# Mutational analysis of a minibinder against a cyanobacterial HEAT repeat protein

Target, a HEAT repeat domain-containing protein from Cyanophyceae (possibly a single domain): MYAISFLSNYQGNQEVISTLTEVAANIAEAPFVRAQALEGIGNKLSHELPENLYQPAVSVVIQGLDDTEAEVRFWSCFAAGALEIKETLPKLQLLAQTDKT

Starting 75-residue minibinder: PTREEELQARIDRLKAIWAQTDADEPLLRRGVRAILDDRGITRPVTDEDLAAFRRKKAEGQQRVLEVLPERHNAQ

Modelled complex:
């Protein structure tokens, strides 16, 4: 028996999250594009990721909370909540306080 | 299953998540409210605002989906 199918499945998940992270970080992409990449990161793909892919995804979500564009902030807030990122809790509480999430 | 079939399954899962939020009107209206508030616009959210927001959401999703196959095939 060959383990290639398990590695391909795991690699497929890594390719999706790596691409979403790159799109979310790419300032050349329109805000609505970056926002959808951030929403995608909020799905449970990160549960199975190695640290070297998980941390960059978390980092772009956290950076998105301070984005100049409201739609990026909104979907970053969505993603941070869905991923239960504890570092973002104070900022999420602030955004909820201002009724912008 | 092949590598391409597994990648497509992950893309399909992403599309399913987007479809769930696309159908969540109260959530999307909050997103529109946040954009309008950021611009200093105090008028209520309209159905036209929601429709425009959904269209931009779909355009963003399409661009993301275009990057996924290109990056995979180009690498």
């Amino acid at each position: 028996m060959y383990a290639i199918s398990f590695l391909s499945n795991y690699q497929g998940n890594q390719e999706v999250i790596s691409t979403l992270t790159e799109v979310a970080a790419n300032i050349a992409e329109a805000p609505f594009v970056r926002a959808q990449a951030l929403e995608g990161i909020g799905n449970k793909l990160s549960h199975e990721l190695p640290e070297n892919l998980y941390q960059p995804a978390v980092s772009v979500v956290i950076q998105g909370l301070d984005d100049t564009e409201a739609e990026v902030r909104f979907w970053s807030c969505f993603a941070a909540g869905a991923l239960e990122i504890k570092e973002t809790l104070p900022k999420l509480q602030l955004l909820a306080q201002t009724d912008k999430t | 299953p092949t590598r391409e079939e597994e990648l497509q399954a992950r893309i399909d899962r992403l599309k399913a998540i987007w479809a769930q939020t696309d159908a969540d009107e109260p959530l999307l209206r909050r997103g529109v409210r946040a954009i309008l508030d950021d611009r200093g616009i105090t008028r209520p959210v309209t159905d036209e605002d929601l429709a425009a927001f959904r269209r931009k959401k779909a355009e963003g999703q399409q661009r993301v989906l275009e990057v996924l196959p290109e990056r995979h095939n180009a690498q």

The site was almost entirely helical. Binder helix 1 ran from target Ser8 toward Glu39 and Asn43, helix 2 covered target Phe74, Trp75 and Phe78, and helix 3 extended from target Phe32 and Gln36 to Thr19 and Glu22.

All structures and binding changes were computed, not measured. Each step mutated the best design so far, termed the parent, and was compared with it.

## Step 1: Leu28→Arg and Arg30→Lys

In binder helix 2, Leu28 rested on target Trp75 and Arg30 on target Phe74. Mutating both was predicted to be damaging, and the parent was kept. Lys30 still reached Phe74, but Arg28 found no stable partner. Lost nonpolar cover over Trp75 was a plausible cause, although neither mutation was tested alone.

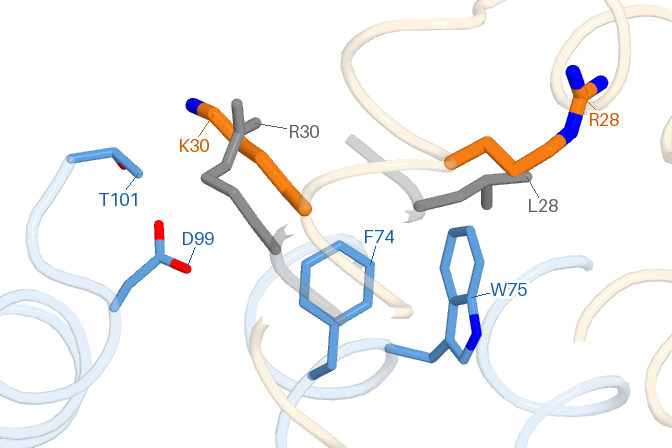
Leu28→Arg and Arg30→Lys near target Phe74, Trp75, Asp99 and Thr101, with old side chains gray, new ones orange and target residues blue. Dashes in these pictures mark polar contacts in a single prediction; only those that persist from model to model count as bonds in the text.

## Step 2: Gly60→Gln

Binder Gly60, in helix 3, only grazed target Phe32, Val33 and Gln36. The glutamine variant came out far behind in the prediction and was discarded. It could not be placed reliably on the target. Glycine probably allowed the helices to approach closely, leaving no room for a long side chain.

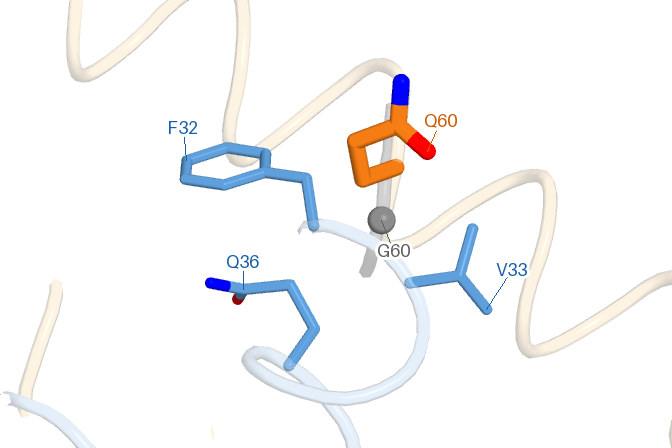
Gly60→Gln beside target Phe32, Val33 and Gln36.

## Step 3: Asp24→Asn

Asp24 lay in the loop after binder helix 1 and had no lasting target contact. Its replacement with asparagine was predicted to be advantageous, giving a new parent. Asn24 also stayed clear of the target, but binder Arg13 gained hydrogen bonds to target Asn9 and Asn13, and binder Arg10 moved from Asn13 toward Glu15. Removing a negative charge may have suited this acidic site, or the loop may have repositioned helix 1.

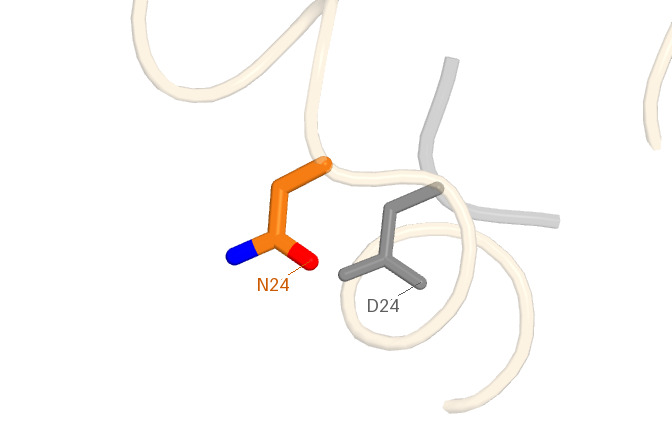
Asp24→Asn, with no target residue near enough to be shown.

## Step 4: Gly31→Ile and Arg71→Ser

Binder Gly31, in helix 2, lightly brushed target Phe74. Binder Arg71, in helix 3, hydrogen-bonded to target Ser18 and Thr19 and formed a salt bridge with Glu22. Together the mutations were predicted to be severely damaging and were dropped. Ile31 packed against target Phe74 and Trp75, but Ser71 made no persistent contact, and the binder shifted. Either added bulk in helix 2 or loss of the arginine's polar network could have been responsible.

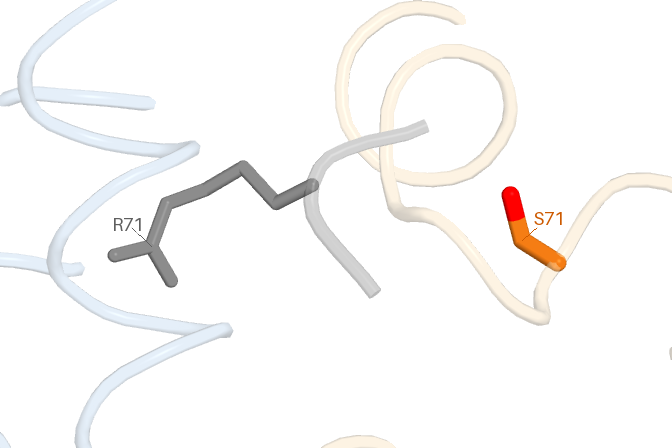
Arg71→Ser, with the old binder superposed on the new pose and no target residue within drawing range.

## Step 5: Arg10→Leu

In the parent, Arg10 of binder helix 1 lay against target Glu15 and Val16, forming a salt bridge with the glutamate. Leucine came out ahead in the prediction and was carried forward. It packed on target Gly12 and Glu15, while binder Arg71 added packing against target Ser18. A compact nonpolar group may have fitted the shallow surface at Gly12 well enough to outweigh the lost ion pair.

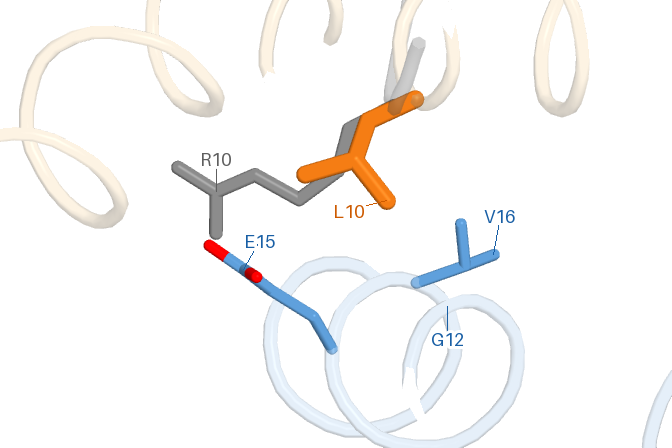
Arg10→Leu beside target Gly12, Glu15 and Val16.

## Step 6: Trp18→Asn

Binder Trp18, in helix 1, packed against target Gln36 and Glu39 and donated a hydrogen bond to the Gln36 backbone. Asparagine was predicted to be damaging, so tryptophan stayed. Asn18 scarcely reached Glu39. It was evidently too short to replace either the broad indole surface or its hydrogen bond.

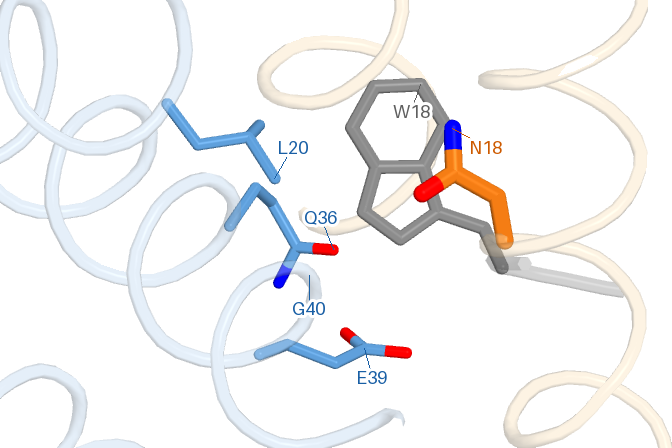
Trp18→Asn among target Leu20, Gln36, Glu39 and Gly40.

## Step 7: Gln61→Leu

Gln61 in binder helix 3 both contacted and hydrogen-bonded to target Gln36. The prediction put the leucine variant far behind, and it was not retained. Leu61 made only glancing contact, and binder Trp18 lost its bond to the Gln36 backbone as well. The amide therefore seemed to support a wider polar network that a hydrocarbon side chain could not maintain.

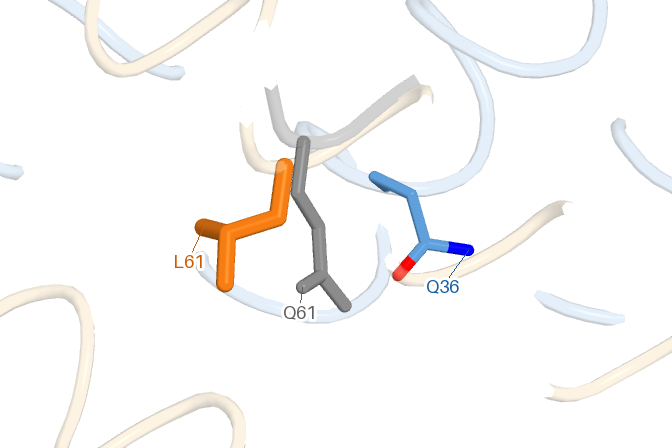
Gln61→Leu next to target Gln36.

## Step 8: Arg13→Tyr and Lys57→Arg

Binder Arg13, in helix 1, hydrogen-bonded to target Asn9 and Asn13, touched Gly12 and Val16, and lay near the like-charged Lys44. Binder Lys57, in helix 3, hydrogen-bonded to target Gln36, packed on Trp75 and formed a salt bridge with Glu39. The double mutant came out behind in the prediction, leaving the parent unchanged.

Tyr13 contacted target Leu7, Val16 and Lys44, exchanging the asparagine hydrogen bonds for one to Lys44. Arg57 kept the salt bridge but lost the Gln36 hydrogen bond and Trp75 contact. Either bulkier residue might have disturbed the fit.

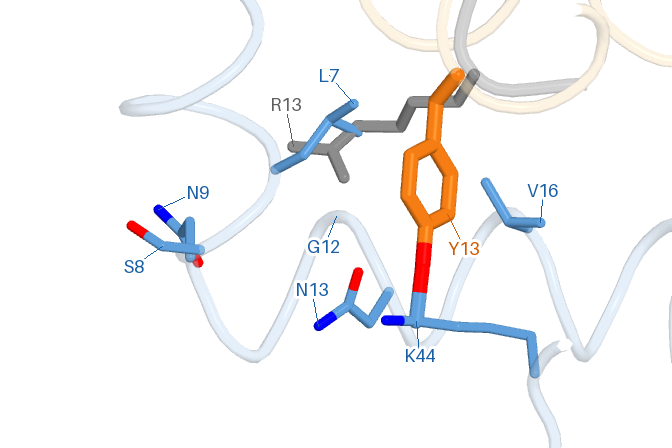
Arg13→Tyr with target residues including Leu7, Asn9, Asn13, Val16 and Lys44.

## Step 9: Arg71→Thr

Binder Arg71, which engaged target Ser18, Thr19 and Glu22, was next mutated alone. Threonine was predicted to be highly damaging and was rejected. Like serine in step 4, it had no stable target contact. A small hydroxyl side chain apparently lacked the reach and charge to secure this end of helix 3.

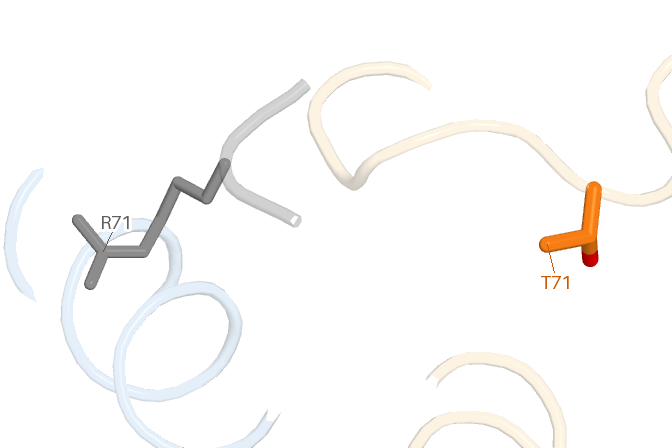
Arg71→Thr, with the old binder overlaid on the new pose and no target residue close enough to appear.

## Step 10: Leu14→Met and Lys57→Asn

Leu14 in binder helix 1 packed on target Val16 and Leu20, while binder Lys57 linked target Gln36, Glu39 and Trp75. The pair was predicted to be tolerated, without a gain, and the parent stood. Met14 extended its packing to target Thr19. Asn57 preserved the Gln36 hydrogen bond but gave up Glu39 and Trp75. Both mutations may have been neutral, or their effects may have cancelled.

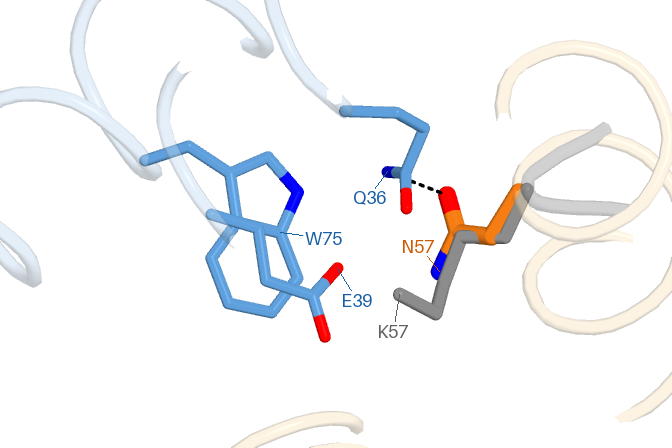
Lys57→Asn near target Gln36, Glu39 and Trp75.

## Step 11: Lys57→Ile

Binder Lys57, with its bonds to target Gln36 and Glu39, was then replaced by isoleucine alone. This variant came out behind in the prediction and was set aside. Ile57 merely packed on Gln36, and binder Thr21 lost its hydrogen bond to Glu39. A nonpolar, β-branched residue probably left these polar target groups poorly satisfied.

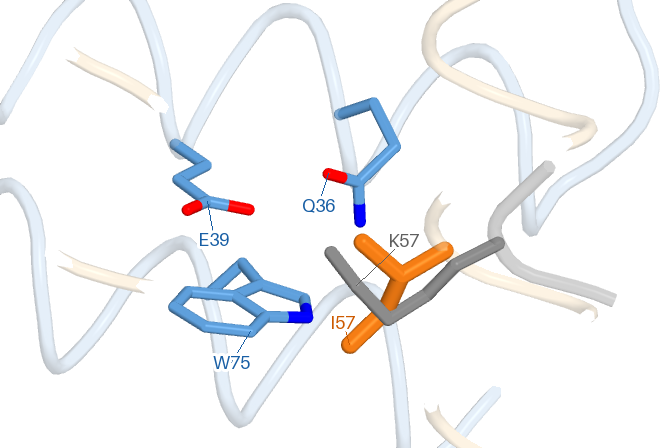
Lys57→Ile near target Gln36, Glu39 and Trp75.

## Step 12: Phe53→Gln

Phe53 in binder helix 3 lay against target Trp75. Glutamine was predicted to be very damaging, and phenylalanine remained. The variant had no dependable binding pose. The ring likely supplied important hydrophobic packing and may also have braced the binder's own helices.

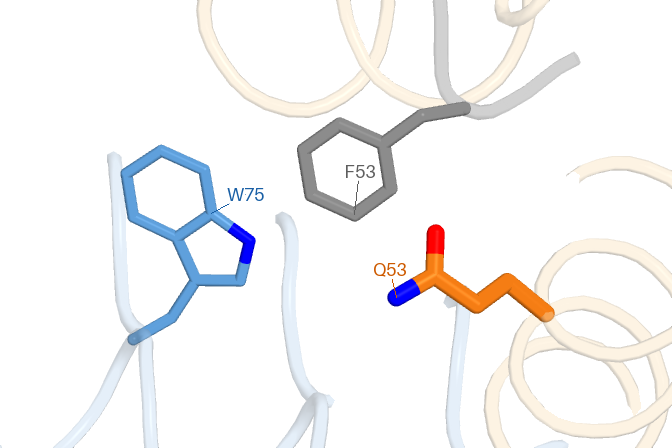
Phe53→Gln at target Trp75, with the variant superposed on the parent's pose.

## Step 13: Ala52→Glu

Ala52, also in binder helix 3, had no consistent contact with the target. Glutamate came out level in the prediction and was not adopted. It likewise found no partner, suggesting that this position pointed away from the interface.

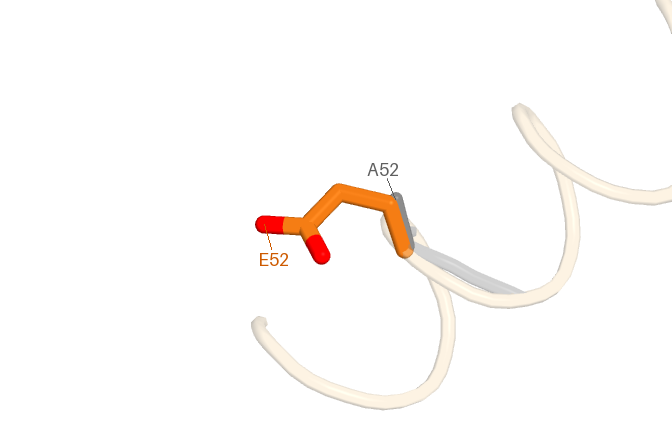
Ala52→Glu, with no target residue close enough to be drawn.

## Step 14: Lys56→Glu and Pro69→Val

In binder helix 3, Lys56 packed on target Phe32 and formed a salt bridge with target Glu71, whereas Pro69 had no steady contact. The combination was predicted to be advantageous and became the parent.

Glu56 still touched Phe32 but now placed a like charge near Glu71, and Val69 stayed off the target. Binder Thr21 gained contact with target Trp75, while binder Leu14 lost Val16. These contacts did not explain the gain. Removing proline may have regularized the helix, but neither mutation was isolated.

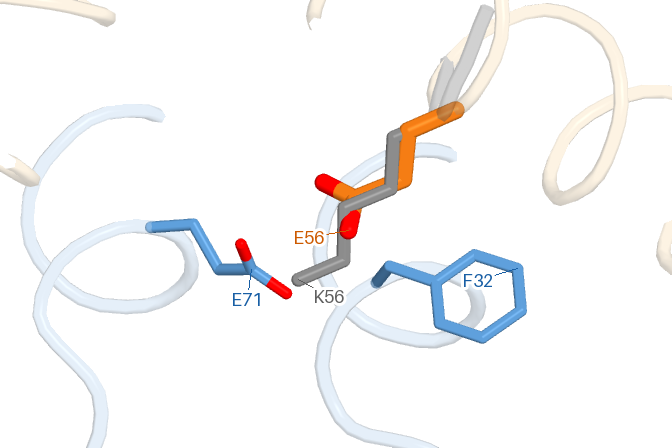
Lys56→Glu beside target Phe32 and Glu71.

## Step 15: Arg13→Leu

Binder Arg13 still hydrogen-bonded to target Asn9 and Asn13, close to Lys44. Leucine was predicted to be tolerated, and the parent was retained. Leu13 kept the packing on target Gly12 and Val16 but lost the hydrogen bonds. Those bonds may have contributed little, or relief of repulsion from Lys44 may have compensated.

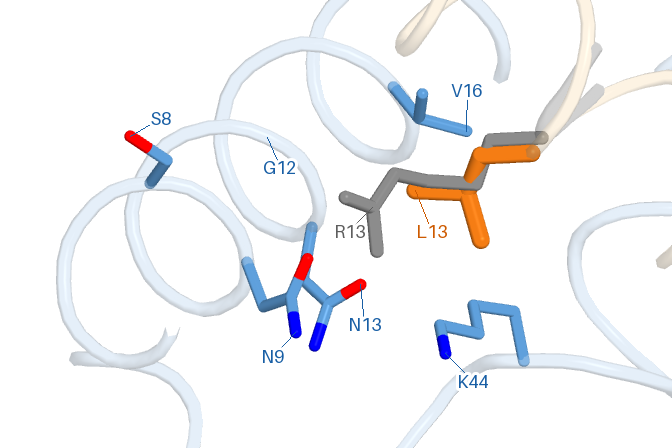
Arg13→Leu with target residues including Asn9, Gly12, Asn13, Val16 and Lys44.

## Step 16: Lys57→Gln

In this parent, binder Lys57 hydrogen-bonded to target Gln36 and paired with Glu39. The prediction placed glutamine about even with lysine, which was kept. Gln57 packed on Gln36 and hydrogen-bonded to Glu39. Taken with the asparagine and isoleucine variants, this suggested that hydrogen bonding mattered more here than positive charge.

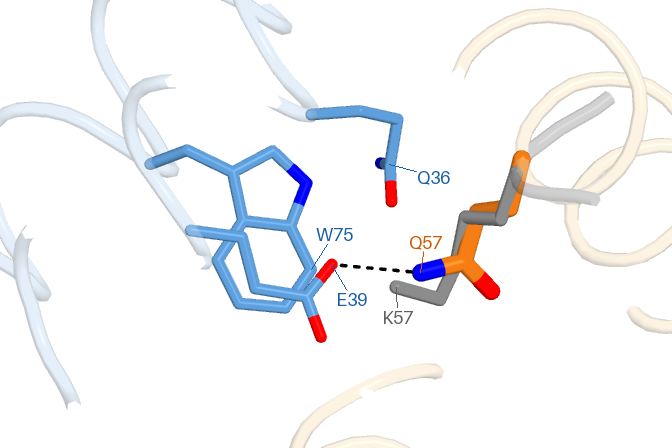
Lys57→Gln near target Gln36, Glu39 and Trp75.

## Step 17: Ile35→Met

Ile35 in binder helix 2 rested against target Glu71. Methionine was predicted to be tolerated but offered no advantage, so it was not carried forward. Met35 kept that contact, and binder Phe53 also reached Glu71. The position seemed to accept either nonpolar shape.

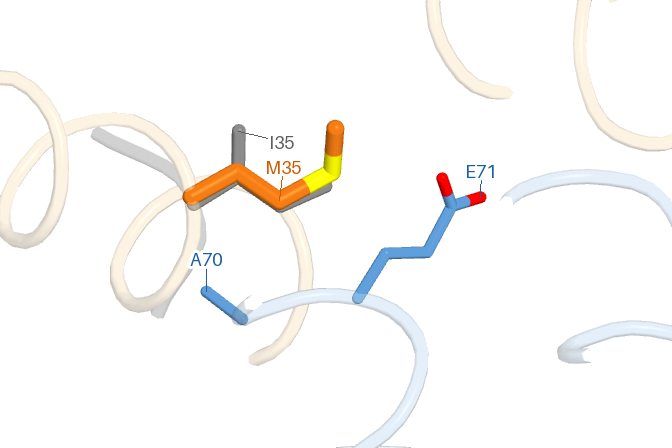
Ile35→Met beside target Ala70 and Glu71.

## Step 18: Arg13→Glu

Binder Arg13, bonded to target Asn9 and Asn13 and near Lys44, was also reversed in charge. The variant came out neither ahead nor behind in the prediction, and arginine stayed. Glu13 formed a salt bridge with Lys44 but lost the arginine's hydrogen bonds and packing, possibly an even exchange.

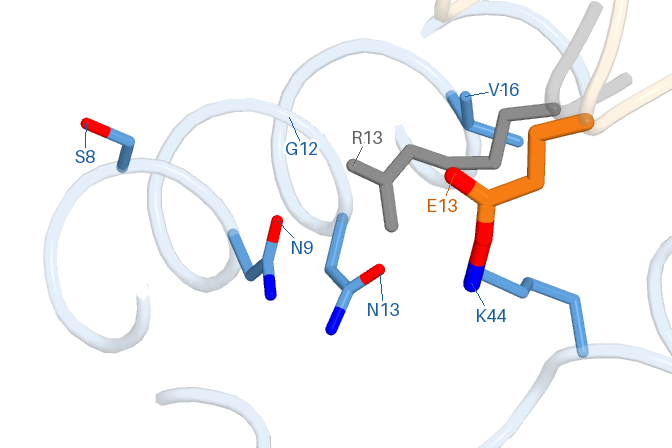
Arg13→Glu with target residues including Asn9, Gly12, Asn13, Val16 and Lys44.

## Final design and target preferences

The best design arose at step 14 and carried Arg10→Leu, Asp24→Asn, Lys56→Glu and Pro69→Val. It came out far ahead of the starting binder in the prediction, with a confidently modelled interface.

Final sequence: PTREEELQALIDRLKAIWAQTDANEPLLRRGVRAILDDRGITRPVTDEDLAAFRREKAEGQQRVLEVLVERHNAQ

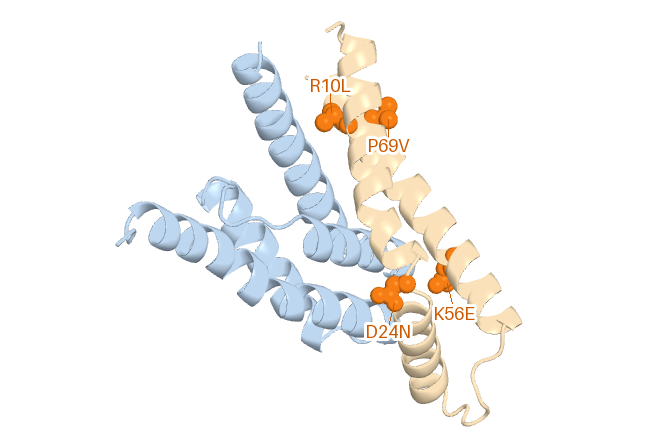
The final complex, with the target pale blue, the binder pale orange and side chains that differ from the start as orange spheres.

The predictions favored aromatic packing flanked by well-placed polar groups. Binder Phe53 covered target Trp75, alongside Leu27 and Leu28, although the leucines were not tested individually. Around target Gln36, the preferred binder residues were a large hydrogen-bonding ring at 18, an amide at 61, glycine at 60, and a polar residue such as lysine or glutamine at 57. Target Ser18, Thr19 and Glu22 were best served by the long, positive Arg71. Leucine was favored over arginine at binder position 10, and asparagine over aspartate at 24, while positions 13, 35 and 52 allowed some variation.

The predictions argued against a long side chain at binder position 60, short ones at 18 and 71, nonpolar ones at 57 and 61, and a polar replacement for Phe53. Salt bridges alone were a poor guide, since two of the improved designs each gave one up.